# Design review: an antibody Fv against Clostridium ComFB

The target is late competence development protein ComFB from Clostridium.

Target sequence: MYNVINYMEIWVNEYMDVLLERSGGCKCDNCKRDIFTLSLNNLKPCYVATPIGNIMARLESTKQQFETDIIVEITKAINKINSNPNH

Starting design: VH: QVQLVQSGAEVKKPGASVKVSCKASGYTFTHYTINWVRQATGQGLEWMGWINPYTERTGYAQKFQGRVTMTRNTSISTAYMELSSLRSEDTAVYYCARPIPPSLIFELAYWGQGTTVTVSS VL: QSVLTQPPSVSAAPGQKVTISCSGSSSNISLDPVSWYQQLPGTAPKLLIYDNNKRPSGIPDRFSGSKSGTSATLGITGLQTGDEADYYCGTWEFGDDLSMVFGGGTKLTVL

Structure prediction before any mutation:
């Protein structure tokens, strides 16, 4: 089995904690899972097989370039889930 | 020093299109959105949309869907807003703006000087 | 009519305190960050407050922001004649996509 990491999952998870805190939205596991899933389904994946040195530097620049799209999708997901929670 | 410099004033007839430019400097152009906001004389601020300069992804205000196109040229760090089928009520000052870090995307700290577009017959 | 409602004008004497309200709904102000902008005549707007109550660098602490329920408030203490301007609240709005909305603006007169 290939050992591949989707860095978009990592970045969405990082931003989600901060944005939930700012919005005051529900932080339960069900809402977090739904927000995470909805956000990822609206973002392009970023697959990396071997996260080493210069690849990591390029990942940081790539993260910055997607940052607004990531924040937008998480924010849209928080507002959608908070309006229609599945809990 | 973050700076947004816009193209000059435009006079257009109804039914024409206008394309306003916004040249960015002092930061990495592809790391922040460019938002477009307009203001008719004696009126309030009206958000038109945003573009991610890296992905070219856009979001437009419903009022402008179908009439507005936001684009960019990353090699010259310039964003563009084109508004078609102009009417007299499109007469306004058009601003480009960039969010503040660590912003949640719509907290607009850096503004261009504005571009006056006059639509008259 | 704006989605965010502000009083059209407020006034106070120099040195006094003034507040400017911004009334919205559960679909915007309740869940989303509020920003405030100052616009001096003939100039681009200037960000005064972001994320409900935070000040950008260079904005003095006599400007303050707060939010409660579906309403936000800009407070200005130690009012100066240079504070005469139009003031706008802004926040996020949901429809088919995420958007930004502004209040109708409040003209502050310093008497």
């Amino acid at each position: 089995m290939y050992n591949v990491i989707n860095y978009m999952e990592i970045w969405v998870n990082e931003y989600m904690d901060v944005l939930l805190e700012r919005s005051g939205g529900c932080k339960c596991d069900n809402c977090k899972r739904d927000i995470f899933t909805l956000s990822l389904n609206n973002l392009k994946p970023c697959y990396v097989a071997t996260p080493i040195g210069n690849i990591m530097a390029r990942l940081e620049s790539t993260k910055q370039q997607f940052e607004t799209d990531i924040i937008v999708e998480i924010t849209k997901a928080i507002n959608k889930i908070n309006s229609n929670p599945n809990h | 020093q973050v700076q947004l410099v816009q193209s000059g004033a435009e006079v257009k007839k109804p039914g024409a299109s206008v394309k306003v430019s916004c040249k960015a400097s002092g930061y990495t152009f592809t790391h922040y959105t460019i938002n477009w906001v307009r203001q008719a004389t004696g009126q309030g601020l009206e958000w038109m949309g945003w573009i991610n300069p890296y992905t070219e992804r856009t979001g437009y205000a419903q009022k402008f869907q179908g009439r507005v196109t936001m684009t960019r040229n990353t090699s010259i760090s310039t964003a563009y807003m084109e508004l078609s089928s102009l009417r007299s009520e499109d007469t306004a000052v058009y601003y480009c703006a960039r969010p503040i870090p660590p912003s949640l995307i719509f907290e607009l700290a850096y503004w261009g000087q504005g571009t006056t577009v006059t639509v008259s017959s | 009519q704006s989605v965010l409602t502000q009083p059209p004008s407020v006034s106070a004497a120099p040195g006094q305190k003034v507040t400017i309200s911004c009334s919205g709904s559960s679909s915007n102000i309740s869940l989303d960050p509020v920003s405030w902008y100052q616009q001096l005549p003939g100039t681009a707007p200037k960000l005064l407050i972001y994320d409900n109550n935070k000040r950008p660098s260079g904005i003095p602490d006599r400007f303050s922001g707060s939010k409660s329920g579906t309403s936000a408030t800009l407070g200005i203490t130690g009012l100066q004649t240079g504070d005469e301007a139009d003031y706008y609240c802004g926040t996020w709005e949901f429809g088919d996509d995420l958007s930004m909305v502004f209040g109708g603006g409040t003209k502050l007169t310093v008497l």

Every structure and binding outcome described here comes from a structure prediction model, and none has been measured.

## The CDR3 loops

Round 1 makes the mutation H:S103->T, which is predicted to be neutral. (H: and L: mark the binder's heavy and light chains, each numbered sequentially; residues without a prefix are the target's.) The serine in CDR-H3 only grazes R22 and I71, and the threonine, larger by a methyl group, finds no lasting contact. Elsewhere H:H31 gains packing against S61 and a backbone hydrogen bond to Q64, without a net benefit. The starting sequence remains the working design.

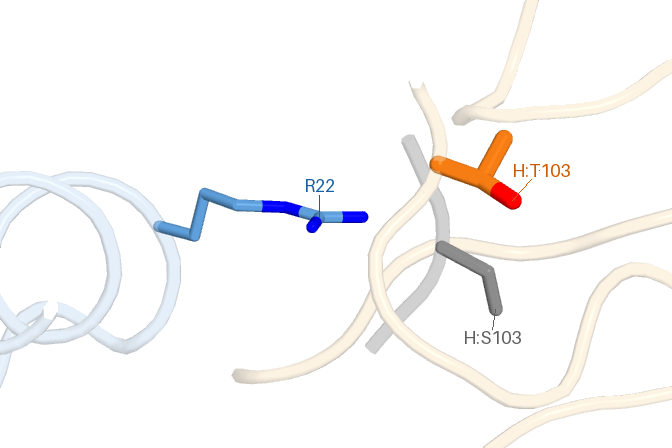
H:S103->T near target R22, with the old side chain in gray, the new one in orange and the target in blue. These views use one predicted model apiece and draw its polar contacts as dashes; a bond that most other predictions lack is treated as absent in the text.

Round 2 tries H:L104->V + L:L98->W, and predicted affinity falls. In the working design H:L104 rests against R22, while L:L98 in CDR-L3 lies on the helical residues T75 and K76. The variant cannot be placed on the target with confidence, so its contacts are unknown. Valine may be too short to reach R22, or tryptophan too bulky to sit against the helix, but the pair does not separate these possibilities. Neither mutation is kept.

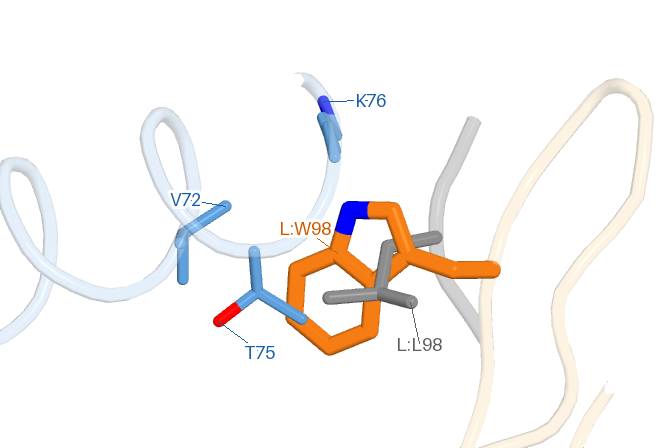
L:L98->W beside target V72, T75 and K76.

In round 3, L:F94->A leaves predicted affinity about where it was. The phenylalanine in CDR-L3 spreads across T75, K76 and N79, whereas alanine reaches only N79. Since removing the ring costs so little, its contacts probably contribute little, or are offset by the difficulty of accommodating it among these polar side chains. The working design is unchanged.

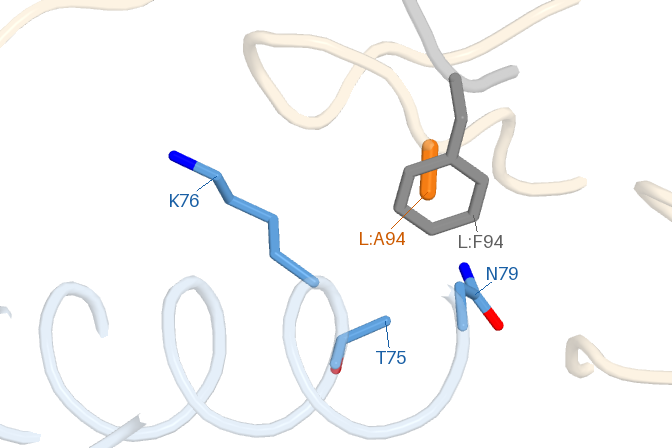
L:F94->A with target T75, K76 and N79.

## The surfaces around Q65 and R22

Round 4 combines H:H31->T + H:T55->R and gives a poorer predicted binder. H:H31 in CDR-H1 ordinarily lies against Q64 and Q65, and H:T55 in CDR-H2 touches F66 while hydrogen bonding to D69. No reliable complex emerges for the variant. Arginine might seem a natural partner for an aspartate, but threonine already reaches D69 at short range, and a much longer side chain may not fit. Losing the histidine's packing could equally be responsible. Both mutations are dropped.

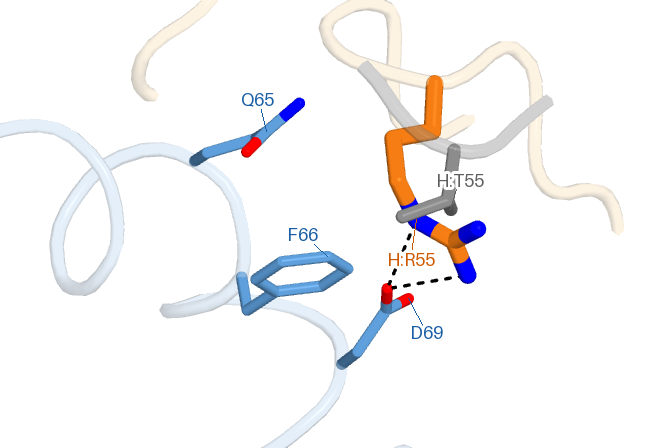
H:T55->R next to target Q65, F66 and D69.

With H:Y32->V + H:L104->Y + L:D51->Y in round 5, the modelled interaction gets much weaker. Beforehand, H:Y32 just brushes Q64, H:L104 leans on R22, and L:D51 in CDR-L2 forms a salt bridge with the same arginine. The variant's binding mode is uncertain. Its new tyrosines remove a complementary charge and may crowd R22, while the loss of the H:Y32 ring could alter how CDR-H1 is supported. No single mutation can be blamed, and none is carried forward.

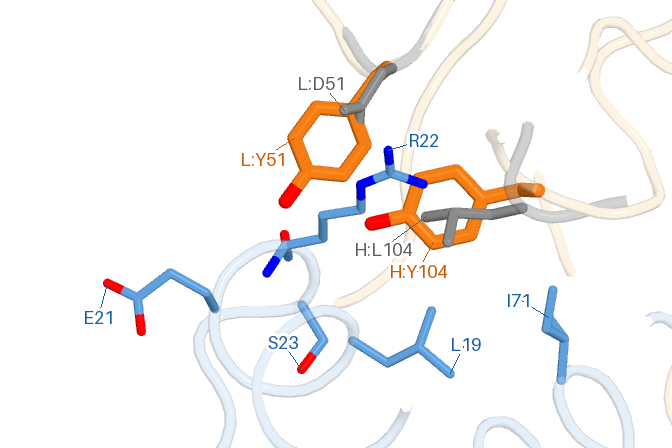
H:L104->Y + L:D51->Y overlaid on the earlier design's pose, with target L19, E21, R22, S23 and I71.

## Along the helix from Q65 to N79

Round 6 introduces L:F94->V, and predicted affinity rises. Valine keeps the packing against T75 and N79 and gives up only the contact with K76. Alanine at this position lost T75 as well and merely matched phenylalanine. A reasonable inference is that a compact, branched side chain is large enough to meet T75 without the burden of fitting an aromatic ring. L:V94 becomes part of the working design.

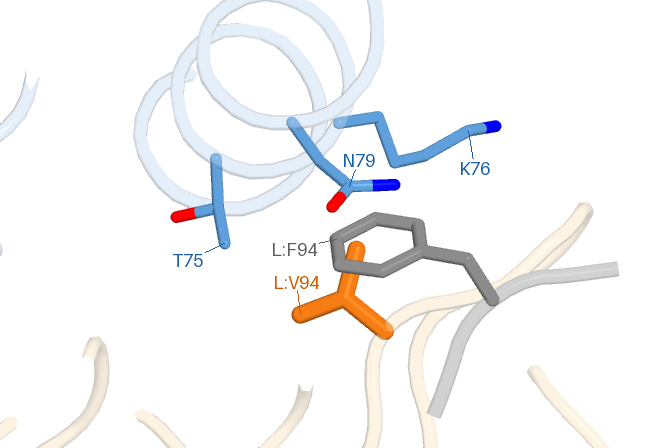
L:F94->V against target T75, K76 and N79.

Round 7, H:R57->K, makes no appreciable difference to predicted binding. The arginine in CDR-H2 lies along D69 and E73 and forms a salt bridge with E73, but it also sits near the positive charge of K76. Lysine preserves the salt bridge and the D69 contact, while losing both the packing on E73 and the close approach to K76. The backbone of L:G95 also gains a hydrogen bond to N79. Either basic residue appears able to serve E73, and the working design keeps arginine.

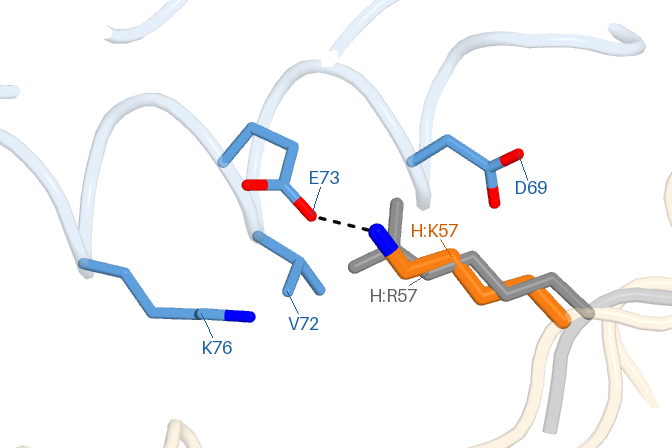
H:R57->K among target D69, V72, E73 and K76.

In round 8, L:V94->G is predicted to impair binding. Valine's packing against T75 and N79 dwindles to a faint touch on N79. Other contacts shift too: H:T30 loses its hydrogen bond and packing with Q65, and H:H31 its hydrogen bond to S61. In exchange H:Y54 hydrogen bonds to Q65, H:I105 meets V72 and L:L31 meets N82. Glycine probably leaves a gap and loosens the loop, letting the Fv settle differently. Valine stays.

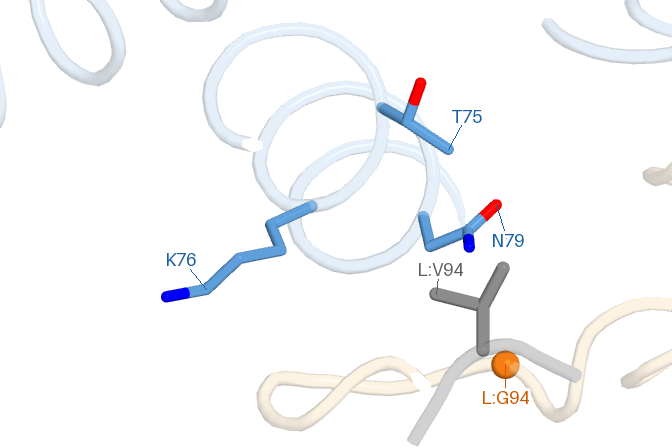
L:V94->G with target T75, K76 and N79.

Round 9 tests H:T33->I, and predicted affinity falls sharply. The threonine in CDR-H1 sits directly against T68, and with isoleucine there is no dependable placement of the binder. Both residues branch at the beta carbon, but isoleucine is longer and has no hydroxyl. The space facing T68 may be too tight for the added bulk. The mutation is discarded.

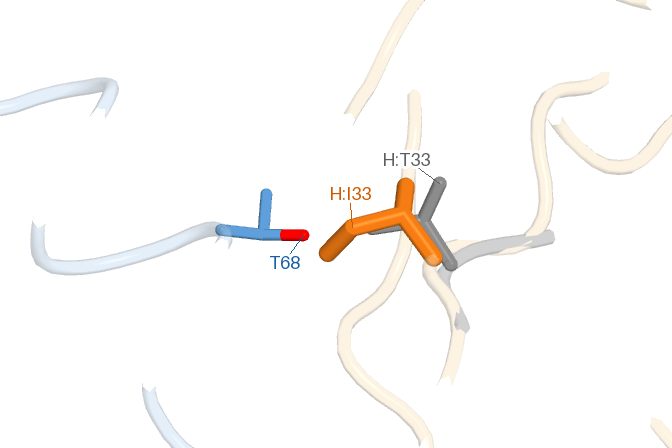
H:T33->I superimposed on the earlier design's pose, beside target T68.

Round 10 pairs H:Y54->F + L:V94->L, and the modelled interaction gets weaker. Phenylalanine covers Q65 and F66 as tyrosine does, so removing the hydroxyl leaves those contacts intact. Leucine keeps N79 but loses valine's contact with T75. That points toward a poorer fit at L:94, although a cost from the missing hydroxyl cannot be excluded. The working design takes neither mutation.

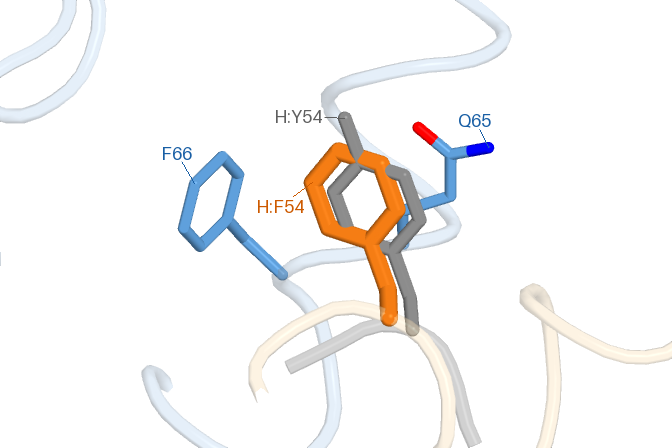
H:Y54->F against target Q65 and F66.

## The light-chain edge near S23

Round 11 brings L:L31->S + L:N52->S, a combination predicted to be beneficial. The leucine in CDR-L1 only skims R22, S23 and N79, while the smaller serine settles against S23. Position L:52 in CDR-L2 has no persistent target contact with either side chain. Elsewhere H:L104 regains its packing against R22, and the L:G95 backbone hydrogen bonds to N79. Trimming a poorly engaged leucine may let this edge approach more closely, though an indirect effect of L:S52 is also possible. Both serines enter the working design.

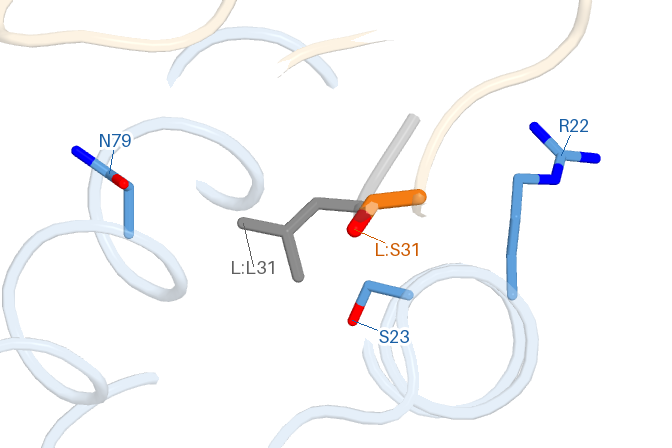
L:L31->S near target R22, S23 and N79.

## CDR-H2 and CDR-L3 on the helix

In round 12, H:Y54->L yields a far poorer predicted binder. Tyrosine lies against Q65 and F66, and the leucine variant has no trustworthy pose to compare with it. Phenylalanine preserved that packing in round 10, which suggests that the site needs a flat aromatic face. Leucine is hydrophobic but cannot offer such a surface to the glutamine amide or the F66 ring. H:Y54 is retained.

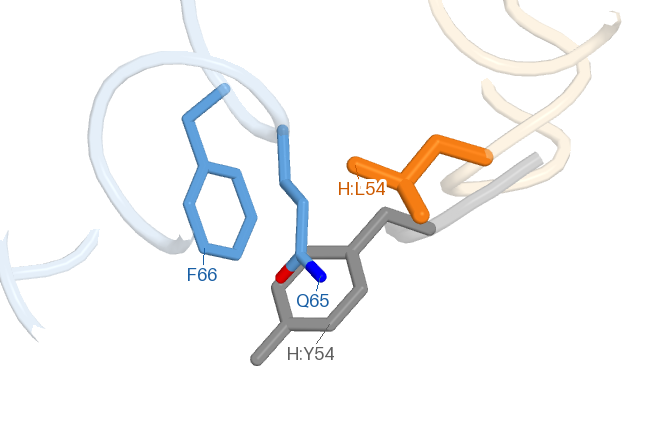
H:Y54->L beside target Q65 and F66.

Round 13, L:G95->Y + L:L98->W, is predicted to be strongly deleterious. The backbone hydrogen bond from L:G95 to N79 disappears, and tyrosine makes no stable contact in its place. L:L98, which by now covers V72 and T75, gives way to a tryptophan that reaches only V72. L:V94 also loses T75, and the salt bridge from L:D51 to R22 breaks. The added bulk seems to push CDR-L3 away from T75. Tryptophan at L:98 has now appeared in two weaker variants, though never alone, and replacing glycine could itself distort the loop. Both mutations are rejected.

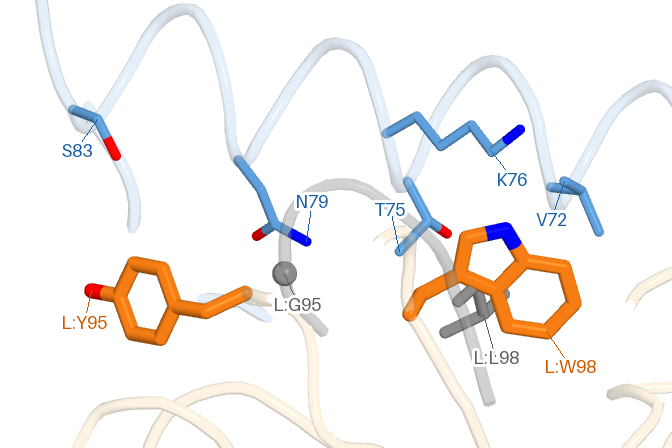
L:G95->Y + L:L98->W with target V72, T75, K76, N79 and S83.

Round 14 applies H:I100->V + L:S31->I + L:V94->L, and predicted affinity drops. Neither residue at H:100 engages the target consistently, and isoleucine at L:31 touches S23 as serine does. The clearest difference is at L:94, where leucine only brushes T75 and N79. This echoes round 10 and suggests that branching close to the backbone suits the site, although leucine is again accompanied by other mutations. The working design stays as it is.

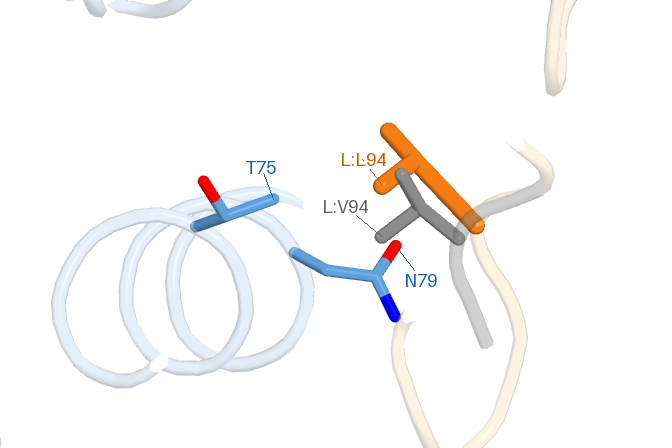
L:V94->L next to target T75 and N79.

## The CDR1 loops

Round 15 makes H:T33->A + L:N28->K + L:S30->F, and the modelled interaction gets stronger. Alanine still packs against T68, so that contact does not need the threonine hydroxyl, consistent with size being the problem in round 9. L:N28 has no regular partner on the target, but the longer lysine reaches N79 and hydrogen bonds to it. L:30 makes no sustained contact before or after. The gain comes despite R22 losing both its packing with H:L104 and its salt bridge with L:D51. The new hydrogen bond and an easier fit at T68 are plausible causes, but neither is isolated. All three mutations are kept.

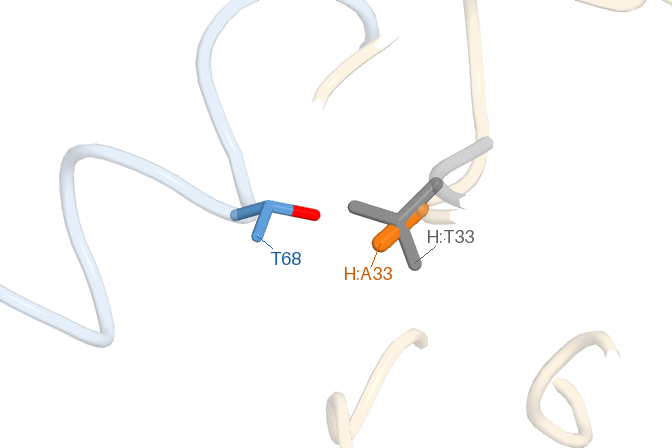
H:T33->A facing target T68.

## The interface as a whole

The working design after round 15 is the best overall, carrying H:T33->A + L:N28->K + L:S30->F + L:L31->S + L:N52->S + L:F94->V. It is a far better predicted binder than the starting design, and its interface is modelled with moderate confidence.

Final design: VH: QVQLVQSGAEVKKPGASVKVSCKASGYTFTHYAINWVRQATGQGLEWMGWINPYTERTGYAQKFQGRVTMTRNTSISTAYMELSSLRSEDTAVYYCARPIPPSLIFELAYWGQGTTVTVSS VL: QSVLTQPPSVSAAPGQKVTISCSGSSSKIFSDPVSWYQQLPGTAPKLLIYDSNKRPSGIPDRFSGSKSGTSATLGITGLQTGDEADYYCGTWEVGDDLSMVFGGGTKLTVL

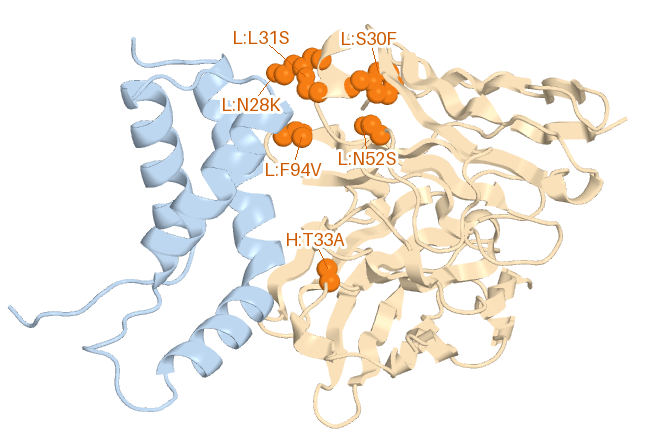
The final complex, with the target in pale blue, the binder in pale orange and the side chains that differ from the start as orange spheres.

The predictions favor a binder that follows the target's helical surface from S61 to N79. On the heavy chain, polar residues supply the hydrogen bonds: H:T30 and H:H31 around S61, Q64 and Q65, H:N52 and H:T55 at D69, and H:S103 at E67. Alongside them, the favored choices are an aromatic ring at H:54 against Q65 and F66, a small residue at H:33 against T68, and arginine or lysine at H:57 for E73. H:W50, H:I105 and L:W92 add hydrophobic packing, though no round tests them.

On the light chain, the predictions favor valine at L:94 against T75 and N79, with glycine retained at L:95 and leucine at L:98. Serine at L:31 and lysine at L:28 are supported only as parts of combinations. The contacts with R22 appear more adaptable, since the final design meets it with L:P33 and L:W92 and has no salt bridge there.

The clearest changes to avoid, by prediction, are isoleucine at H:33, leucine in place of the H:54 ring and glycine at L:94. Combined mutations also argue, less directly, against leucine at L:94, large aromatics at L:95 and L:98, and tyrosines at H:104 and L:51 beside R22.